User: How does a small binder grip a mostly helical surface where exposed hydrocarbon lies among charges of both signs? The site is on a DUF47 family protein from Thermoprotei.

The target sequence is MGAPTWSWIGKQIEQEVIEKAIKHMSKISEVAELSQKLMEALHQRNSEEVARTFRDVDHFEEEADNIKRDAFKELSEGFIHPIDREELIRLILTGDDIAAYLKGASRRATMANLKELDEEVLKYAVTMSSRISEATKLLREAISIMNTNPKKALELADKVERIEEEVDDIRADALARVFQFCDGSKPSACLISKEIIDSLENSADKCEDVADVIRSIALMHL

The starting minibinder is GHRRRRPRITLEDFEEAVEIYLEIRRFDREHGLDNRDRDDEDLQLIIMFYQRFFDDDHRRRRRR

In silico complex, binder last:
Amino acid sequence: MGAPTWSWIGKQIEQEVIEKAIKHMSKISEVAELSQKLMEALHQRNSEEVARTFRDVDHFEEEADNIKRDAFKELSEGFIHPIDREELIRLILTGDDIAAYLKGASRRATMANLKELDEEVLKYAVTMSSRISEATKLLREAISIMNTNPKKALELADKVERIEEEVDDIRADALARVFQFCDGSKPSACLISKEIIDSLENSADKCEDVADVIRSIALMHL
Amino acid sequence: GHRRRRPRITLEDFEEAVEIYLEIRRFDREHGLDNRDRDDEDLQLIIMFYQRFFDDDHRRRRRR
């Protein structure tokens, strides 16, 4: 039991920041859903829908960035800070990268001549983006309970790790297909295909990194 | 049987790939995306495409 007044105030500040982290991850999950919709439109060769959906991805990623900045302002203000301040900062910074790499994958898709892209590569991109979207929903749930039900938060983080492992396996298969496709394709289609797959995997990597931060915070509350 | 030939890469095809590469790198820099580990792979692809273009162009010009 720490000093009653300071410990209690630190926990109240922690809860306020966690509420902002939940809002942040909720927006990131919306970006992930839009990115999945964009990859589905890409697979359907619908260039108008790809462009329209990218504008939504771009907008919601900007909103996530605004929430990040607001959370940093709260963490930097005041005399009393929560015991897990550094982990909360890392959570928000790493979480923001999830959306940034999804926006990067989506932007690359807008540069494509859709007729030139390989059908199997596009199917892999849809699957990867779908798994990333599921991971962000698990992350949001884990964040919401990591200070009050840390054992469940750890279980959710483990699920996210398994999703990242699956996405990494899919990336290996997708890149093998891209290599075969590049031998018979225009250089631009080859490059864009590789870049989409890699940006999606980078986003999944960040999901696992966020899960690791959640584990660190959850362990502080066991 | 005869193996399928790779499509020839025109100068326009190569230039398009370079333009897209540069735009991707510009976008990543503006948005703080770190892709350094994979940037080398992209550059190697660009070099490979240049070599295919050069080889095709060189053969056409070497007619005596």

Expert: It has to cover nonpolar groups such as P187 and L191 while accommodating R107, K194, E195 and D198. Here, residues numbered 100 and up are the target's, and lower ones are the binder's. All structures and binding effects are computed, not measured.

User: I20, in the first helix, rests on S188 and I192. True or false: I to V at position 20 weakens predicted binding.

Expert: False; it holds level, and the parent sequence stays. Valine touches L191 and I192, apparently enough nonpolar contact despite its smaller size.

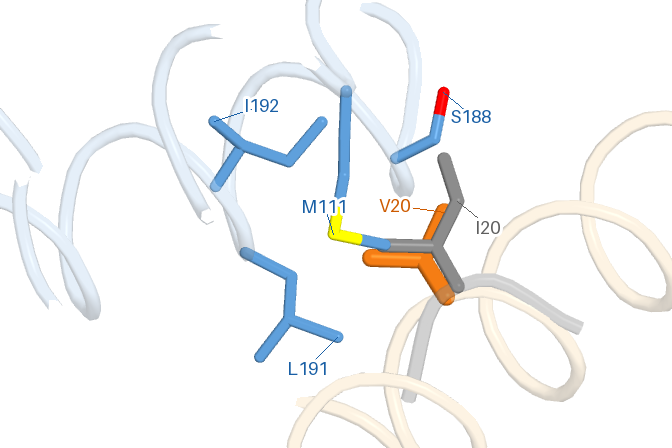
I to V at position 20 near target L191 and I192, with the old side chain gray, the new orange and the target's residues blue. These views use one predicted model apiece and draw its polar contacts as dashes; the text counts only contacts that most of the models share.

User: R25 pairs with E195 but sits near R108; F27 lies against K103 and R107. R to Q at position 25 with F to Y at position 27: keep, cut or indifferent?

Expert: Indifferent; predicted binding is flat. Glutamine sheds an attraction and a repulsion, which may cancel, while tyrosine preserves the ring's contacts and adds G104.

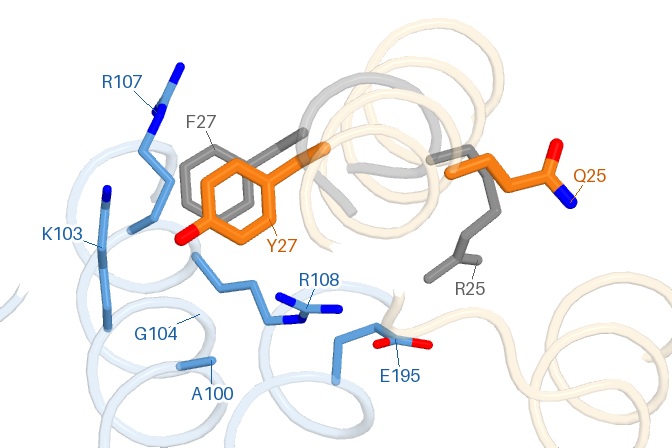
R to Q at position 25 and F to Y at position 27, near target K103, R107, R108 and E195.

User: A17 touches P187, and loop residue L33 covers A100 and Y101. Does A to Y at position 17 with L to E at position 33 leave binding unchanged?

Expert: No, predicted binding goes down. Y17 adds L191 and E33 retains its neighbors, but the R25 salt bridge disappears. Either a bulky ring or a charge on a nonpolar patch could be responsible.

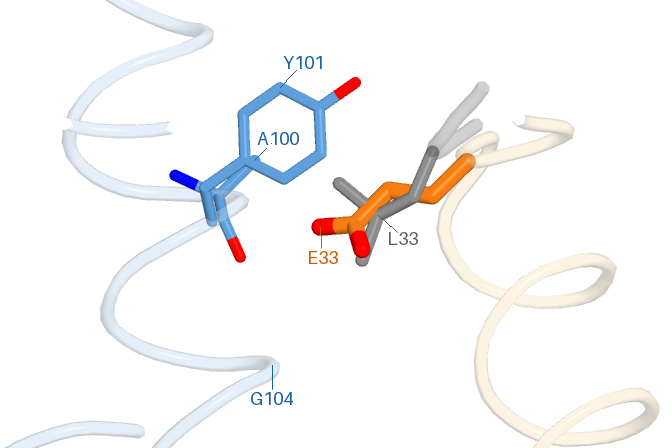
L to E at position 33, beside target A100 and Y101.

User: N35 hydrogen-bonds to N202; F49, in the second helix, covers P187 and C190. Evaluate N to S at position 35 with F to D at position 49: better, worse or equivalent?

Expert: A worse binder, by prediction. Serine finds no lasting partner and aspartate loses C190. Both are plausible costs, and this variant cannot separate them.

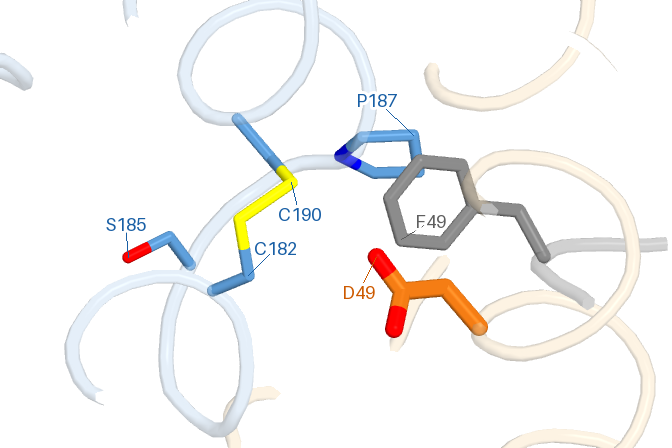
F to D at position 49, near target P187 and C190.

User: E23 pairs with R107 and touches M111; R52 grazes C182 and D183. True or false: E to D at position 23 with R to N at position 52 weakens binding.

Expert: True, it is predicted to bind less well. D23 loses the salt bridge here and only brushes M111, while N52 loses contact. Shortening either side chain might contribute.

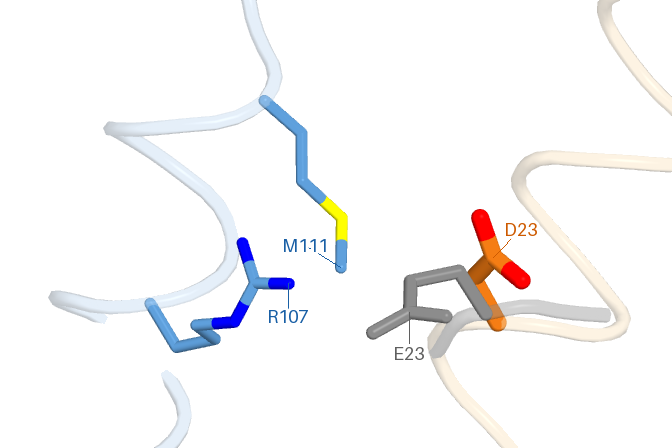
E to D at position 23, near target R107 and M111.

User: Back to the ring against K103 and R107. What is the call on F to D at position 27?

Expert: Cut; modelled binding worsens. Aspartate pairs with R107, but E23 loses that same partner and the K103 contact goes. The swap seems to trade useful packing for a merely relocated salt bridge.

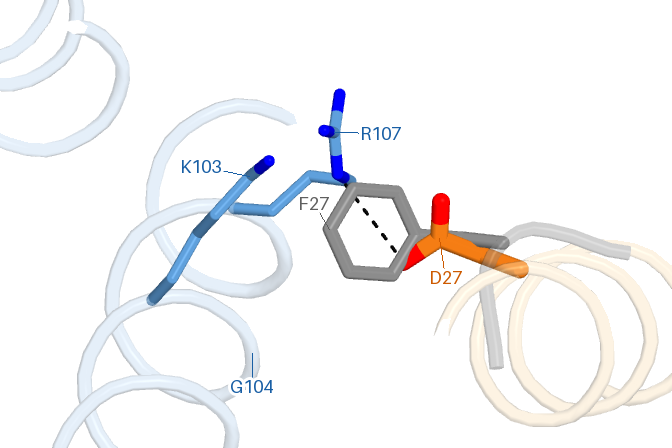
F to D at position 27, near target K103, G104 and R107.

User: I24 contacts R108, M111 and E195. R38 hydrogen-bonds to K194, D198 and N202, close to positive R171. Does I to M at position 24 with R to N at position 38 leave binding unchanged?

Expert: Yes, essentially, in the predictions. Methionine adds L191. Asparagine escapes R171 but gives up the hydrogen bonds, so gains and losses may balance.

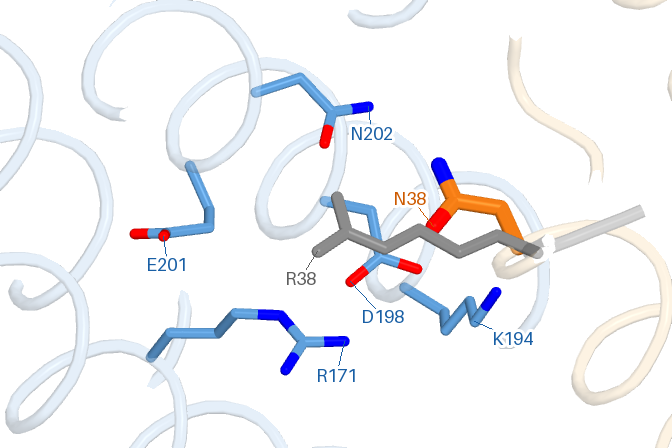
R to N at position 38, near target R171, K194, D198 and N202.

User: For that same arginine, how does R to Q at position 38 compare?

Expert: It is a better predicted binder and becomes the parent sequence. Glutamine keeps the backbone hydrogen bond to K194, rests on D198 and still bonds to N202. It probably removes the repulsion from R171 while offering reach that asparagine lacks.

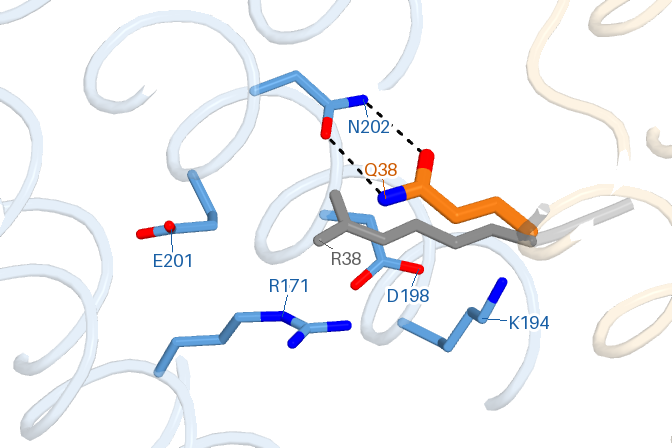
R to Q at position 38, near target R171, K194, D198 and N202.

User: Loop residue P7 touches G184, and A17 touches P187. True or false: P to Y at position 7 with A to L at position 17 weakens binding.

Expert: False; predicted binding improves, and both swaps join Q38 in the parent sequence. Y7 lies along G184 through P187 and makes a backbone hydrogen bond with D183, plausibly using the amide hydrogen that proline lacks. L17 covers both P187 and L191. Either or both may supply the gain.

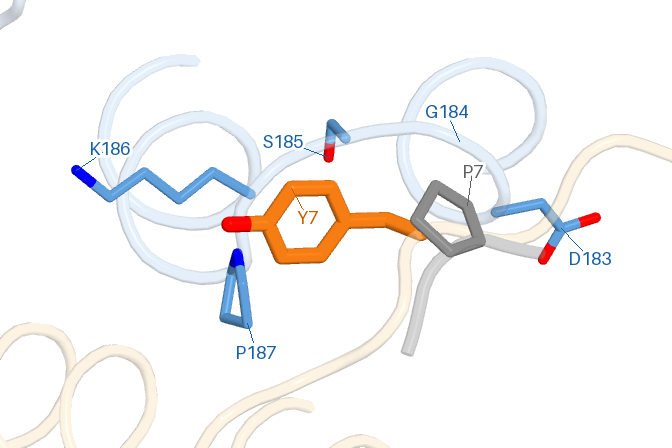
P to Y at position 7, beside target D183 through P187.

User: R5 only skims D183 and G184. Keep or cut R to G at position 5?

Expert: Indifferent; computed binding is flat. Glycine still brushes D183, suggesting the arginine contributes little.

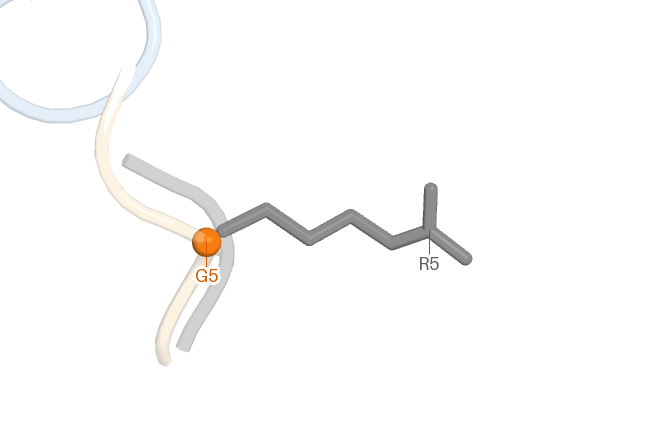
R to G at position 5, with no target residue close enough to draw.

User: I20 now rests on I192, and N35 grazes N202. Does I to V at position 20 with N to Q at position 35 change binding?

Expert: No, the prediction is about the same. Valine retains I192. Glutamine contacts N202 and hydrogen-bonds to Y101, without evident benefit.

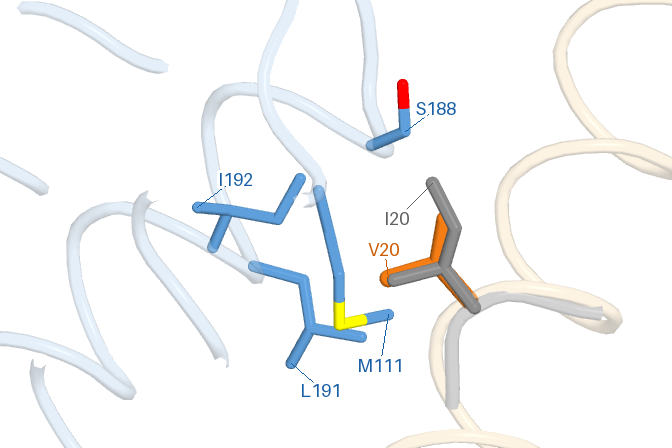
I to V at position 20, near target L191 and I192.

User: Y21 is just touching L191, while L33 covers A100 and Y101. Evaluate Y to F at position 21 with L to T at position 33.

Expert: Equivalent, as modelled. F21 remains marginal and threonine retains both neighbors, so a smaller uncharged residue seems adequate at 33.

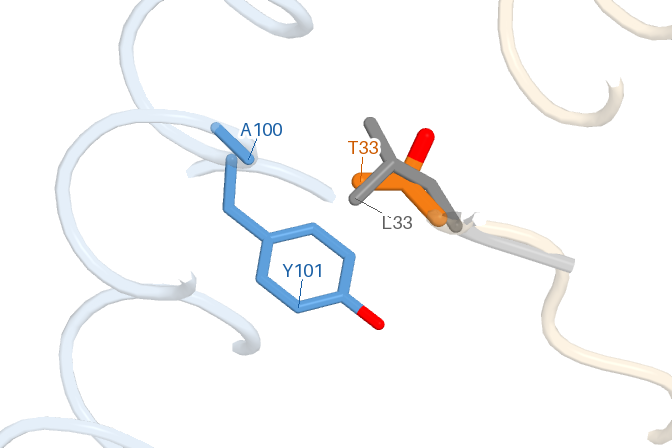
L to T at position 33, beside target A100 and Y101.

User: E41 pairs with K194 near negative D198; F49 covers P187 and C190. True or false: E to Q at position 41 with F to Y at position 49 weakens binding.

Expert: False; it is expected to bind just as well. Glutamine drops both attraction and repulsion, perhaps an even exchange. Tyrosine keeps the ring's contacts and hydrogen-bonds to the C182 backbone.

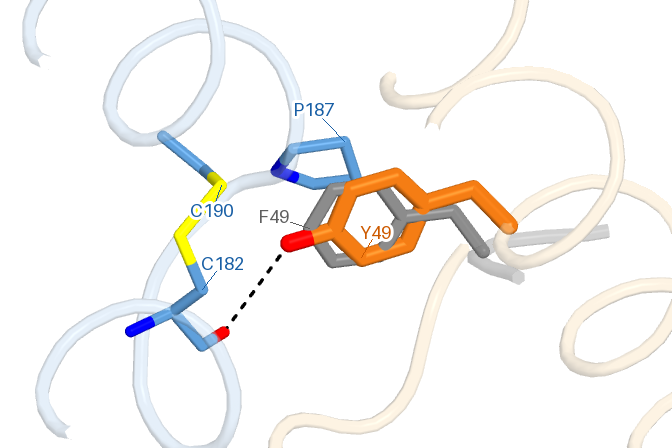
F to Y at position 49, near target C182, P187 and C190.

User: R6 brushes D183; E23 meets R107 and M111. What is the call on R to Y at position 6 with E to D at position 23?

Expert: Indifferent; predicted binding holds steady. Y6 stays peripheral, and this time D23 keeps both partners. The earlier decline may therefore reflect losing R52, or the different parent sequence.

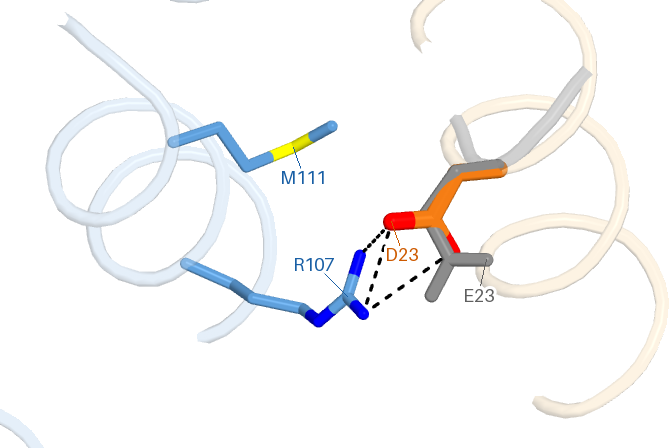
E to D at position 23, near target R107 and M111.

User: Given that same light contact with D183, does R to K at position 6 leave binding unchanged?

Expert: Yes, by prediction. Lysine also only skims D183, which probably explains this position's tolerance.

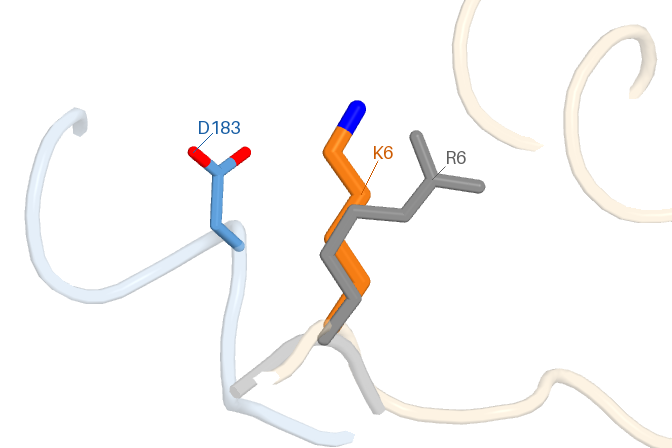
R to K at position 6, near target D183.

User: D42 touches L191 and E195 and pairs with K194. Evaluate D to E at position 42.

Expert: A worse predicted binder. Glutamate loses L191 and the K194 salt bridge but stays beside negative E195, and Q38 loses its bond to K194. The extra carbon apparently misplaces the charge.

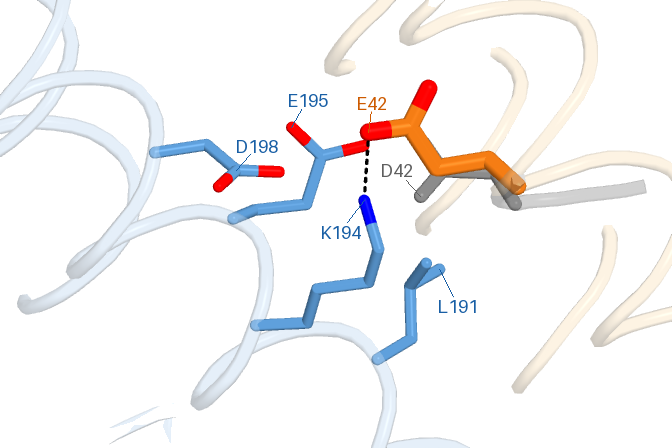
D to E at position 42, near target L191, K194 and E195.

User: L17 covers P187 and L191; E41 pairs with K194. True or false: L to Y at position 17 with E to Y at position 41 weakens binding.

Expert: True, and the predicted drop is large. Y17 keeps both neighbors, while Y41 touches L175, F179 and K194 without the salt bridge. Y7 and Q38 lose their bonds to D183 and K194, so added bulk may shift the fit. Both variants containing Y17 decline, though neither isolates it.

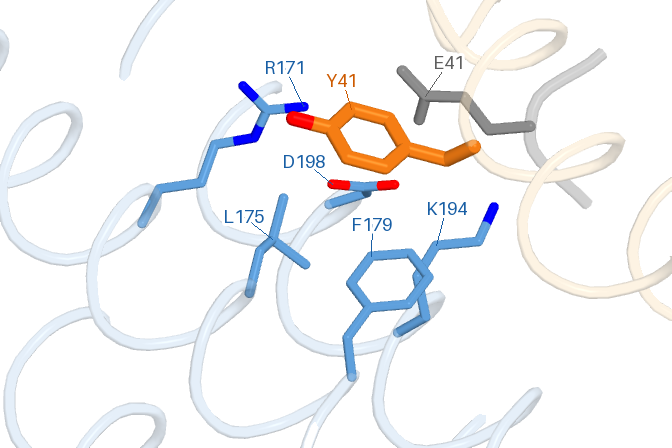
E to Y at position 41, near target L175, F179 and K194.

User: F27 lies on K103, G104 and R107; D42 meets L191, K194 and E195. Keep or cut F to L at position 27 with D to P at position 42?

Expert: Cut; modelled binding falls sharply. Leucine retains only R107 and proline only L191. Lost packing, the missing salt bridge and proline's tendency to disrupt helices could all contribute.

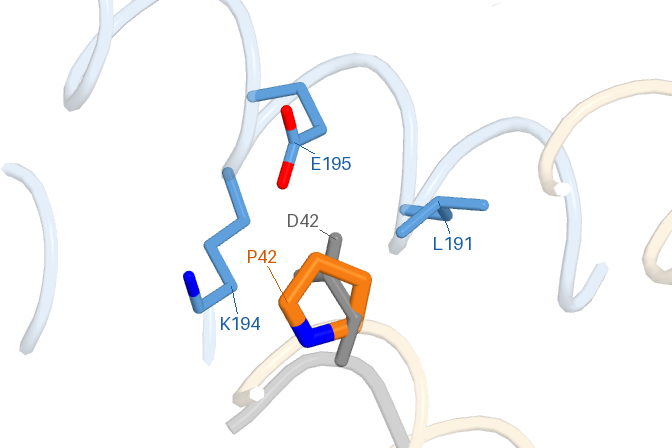
D to P at position 42, near target L191, K194 and E195.

User: Which design comes out best, and what does this target want?

Expert: The best carries Y7, L17 and Q38, and is predicted to bind far better than the start, with a confidently modelled interface.

Its sequence is GHRRRRYRITLEDFEELVEIYLEIRRFDREHGLDNRDQDDEDLQLIIMFYQRFFDDDHRRRRRR

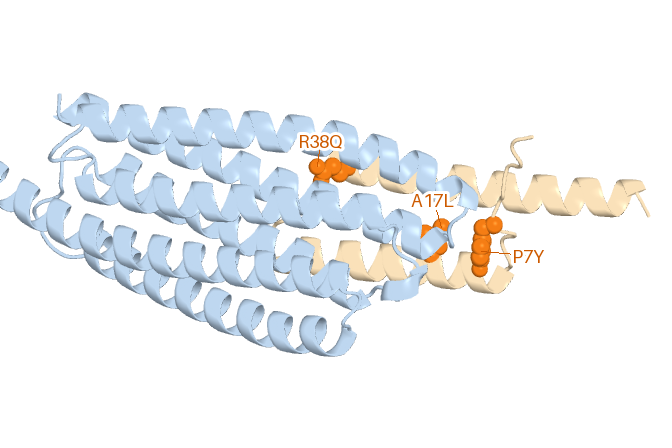
The final complex, with the target pale blue, the binder pale orange and side chains that differ from the start as orange spheres.

The predictions favor covering the target's P187 region with Y7 and L17, supported only as a pair, and an aromatic ring at 49. Nonpolar residues at 20 and 24 cover I192 and M111, and another ring at 27 lies along K103 and R107. Among the polar contacts, they favor neutral glutamine at 38, short aspartate at 42 for K194, and an acid at 23 that reaches R107. Positions 5 and 6 appear permissive.

They disfavor aspartate at 27 and glutamate at 42. On evidence from paired swaps alone, they also caution against tyrosine at 17 or 41, acids at 33 or 49, leucine at 27, asparagine at 52 and proline at 42.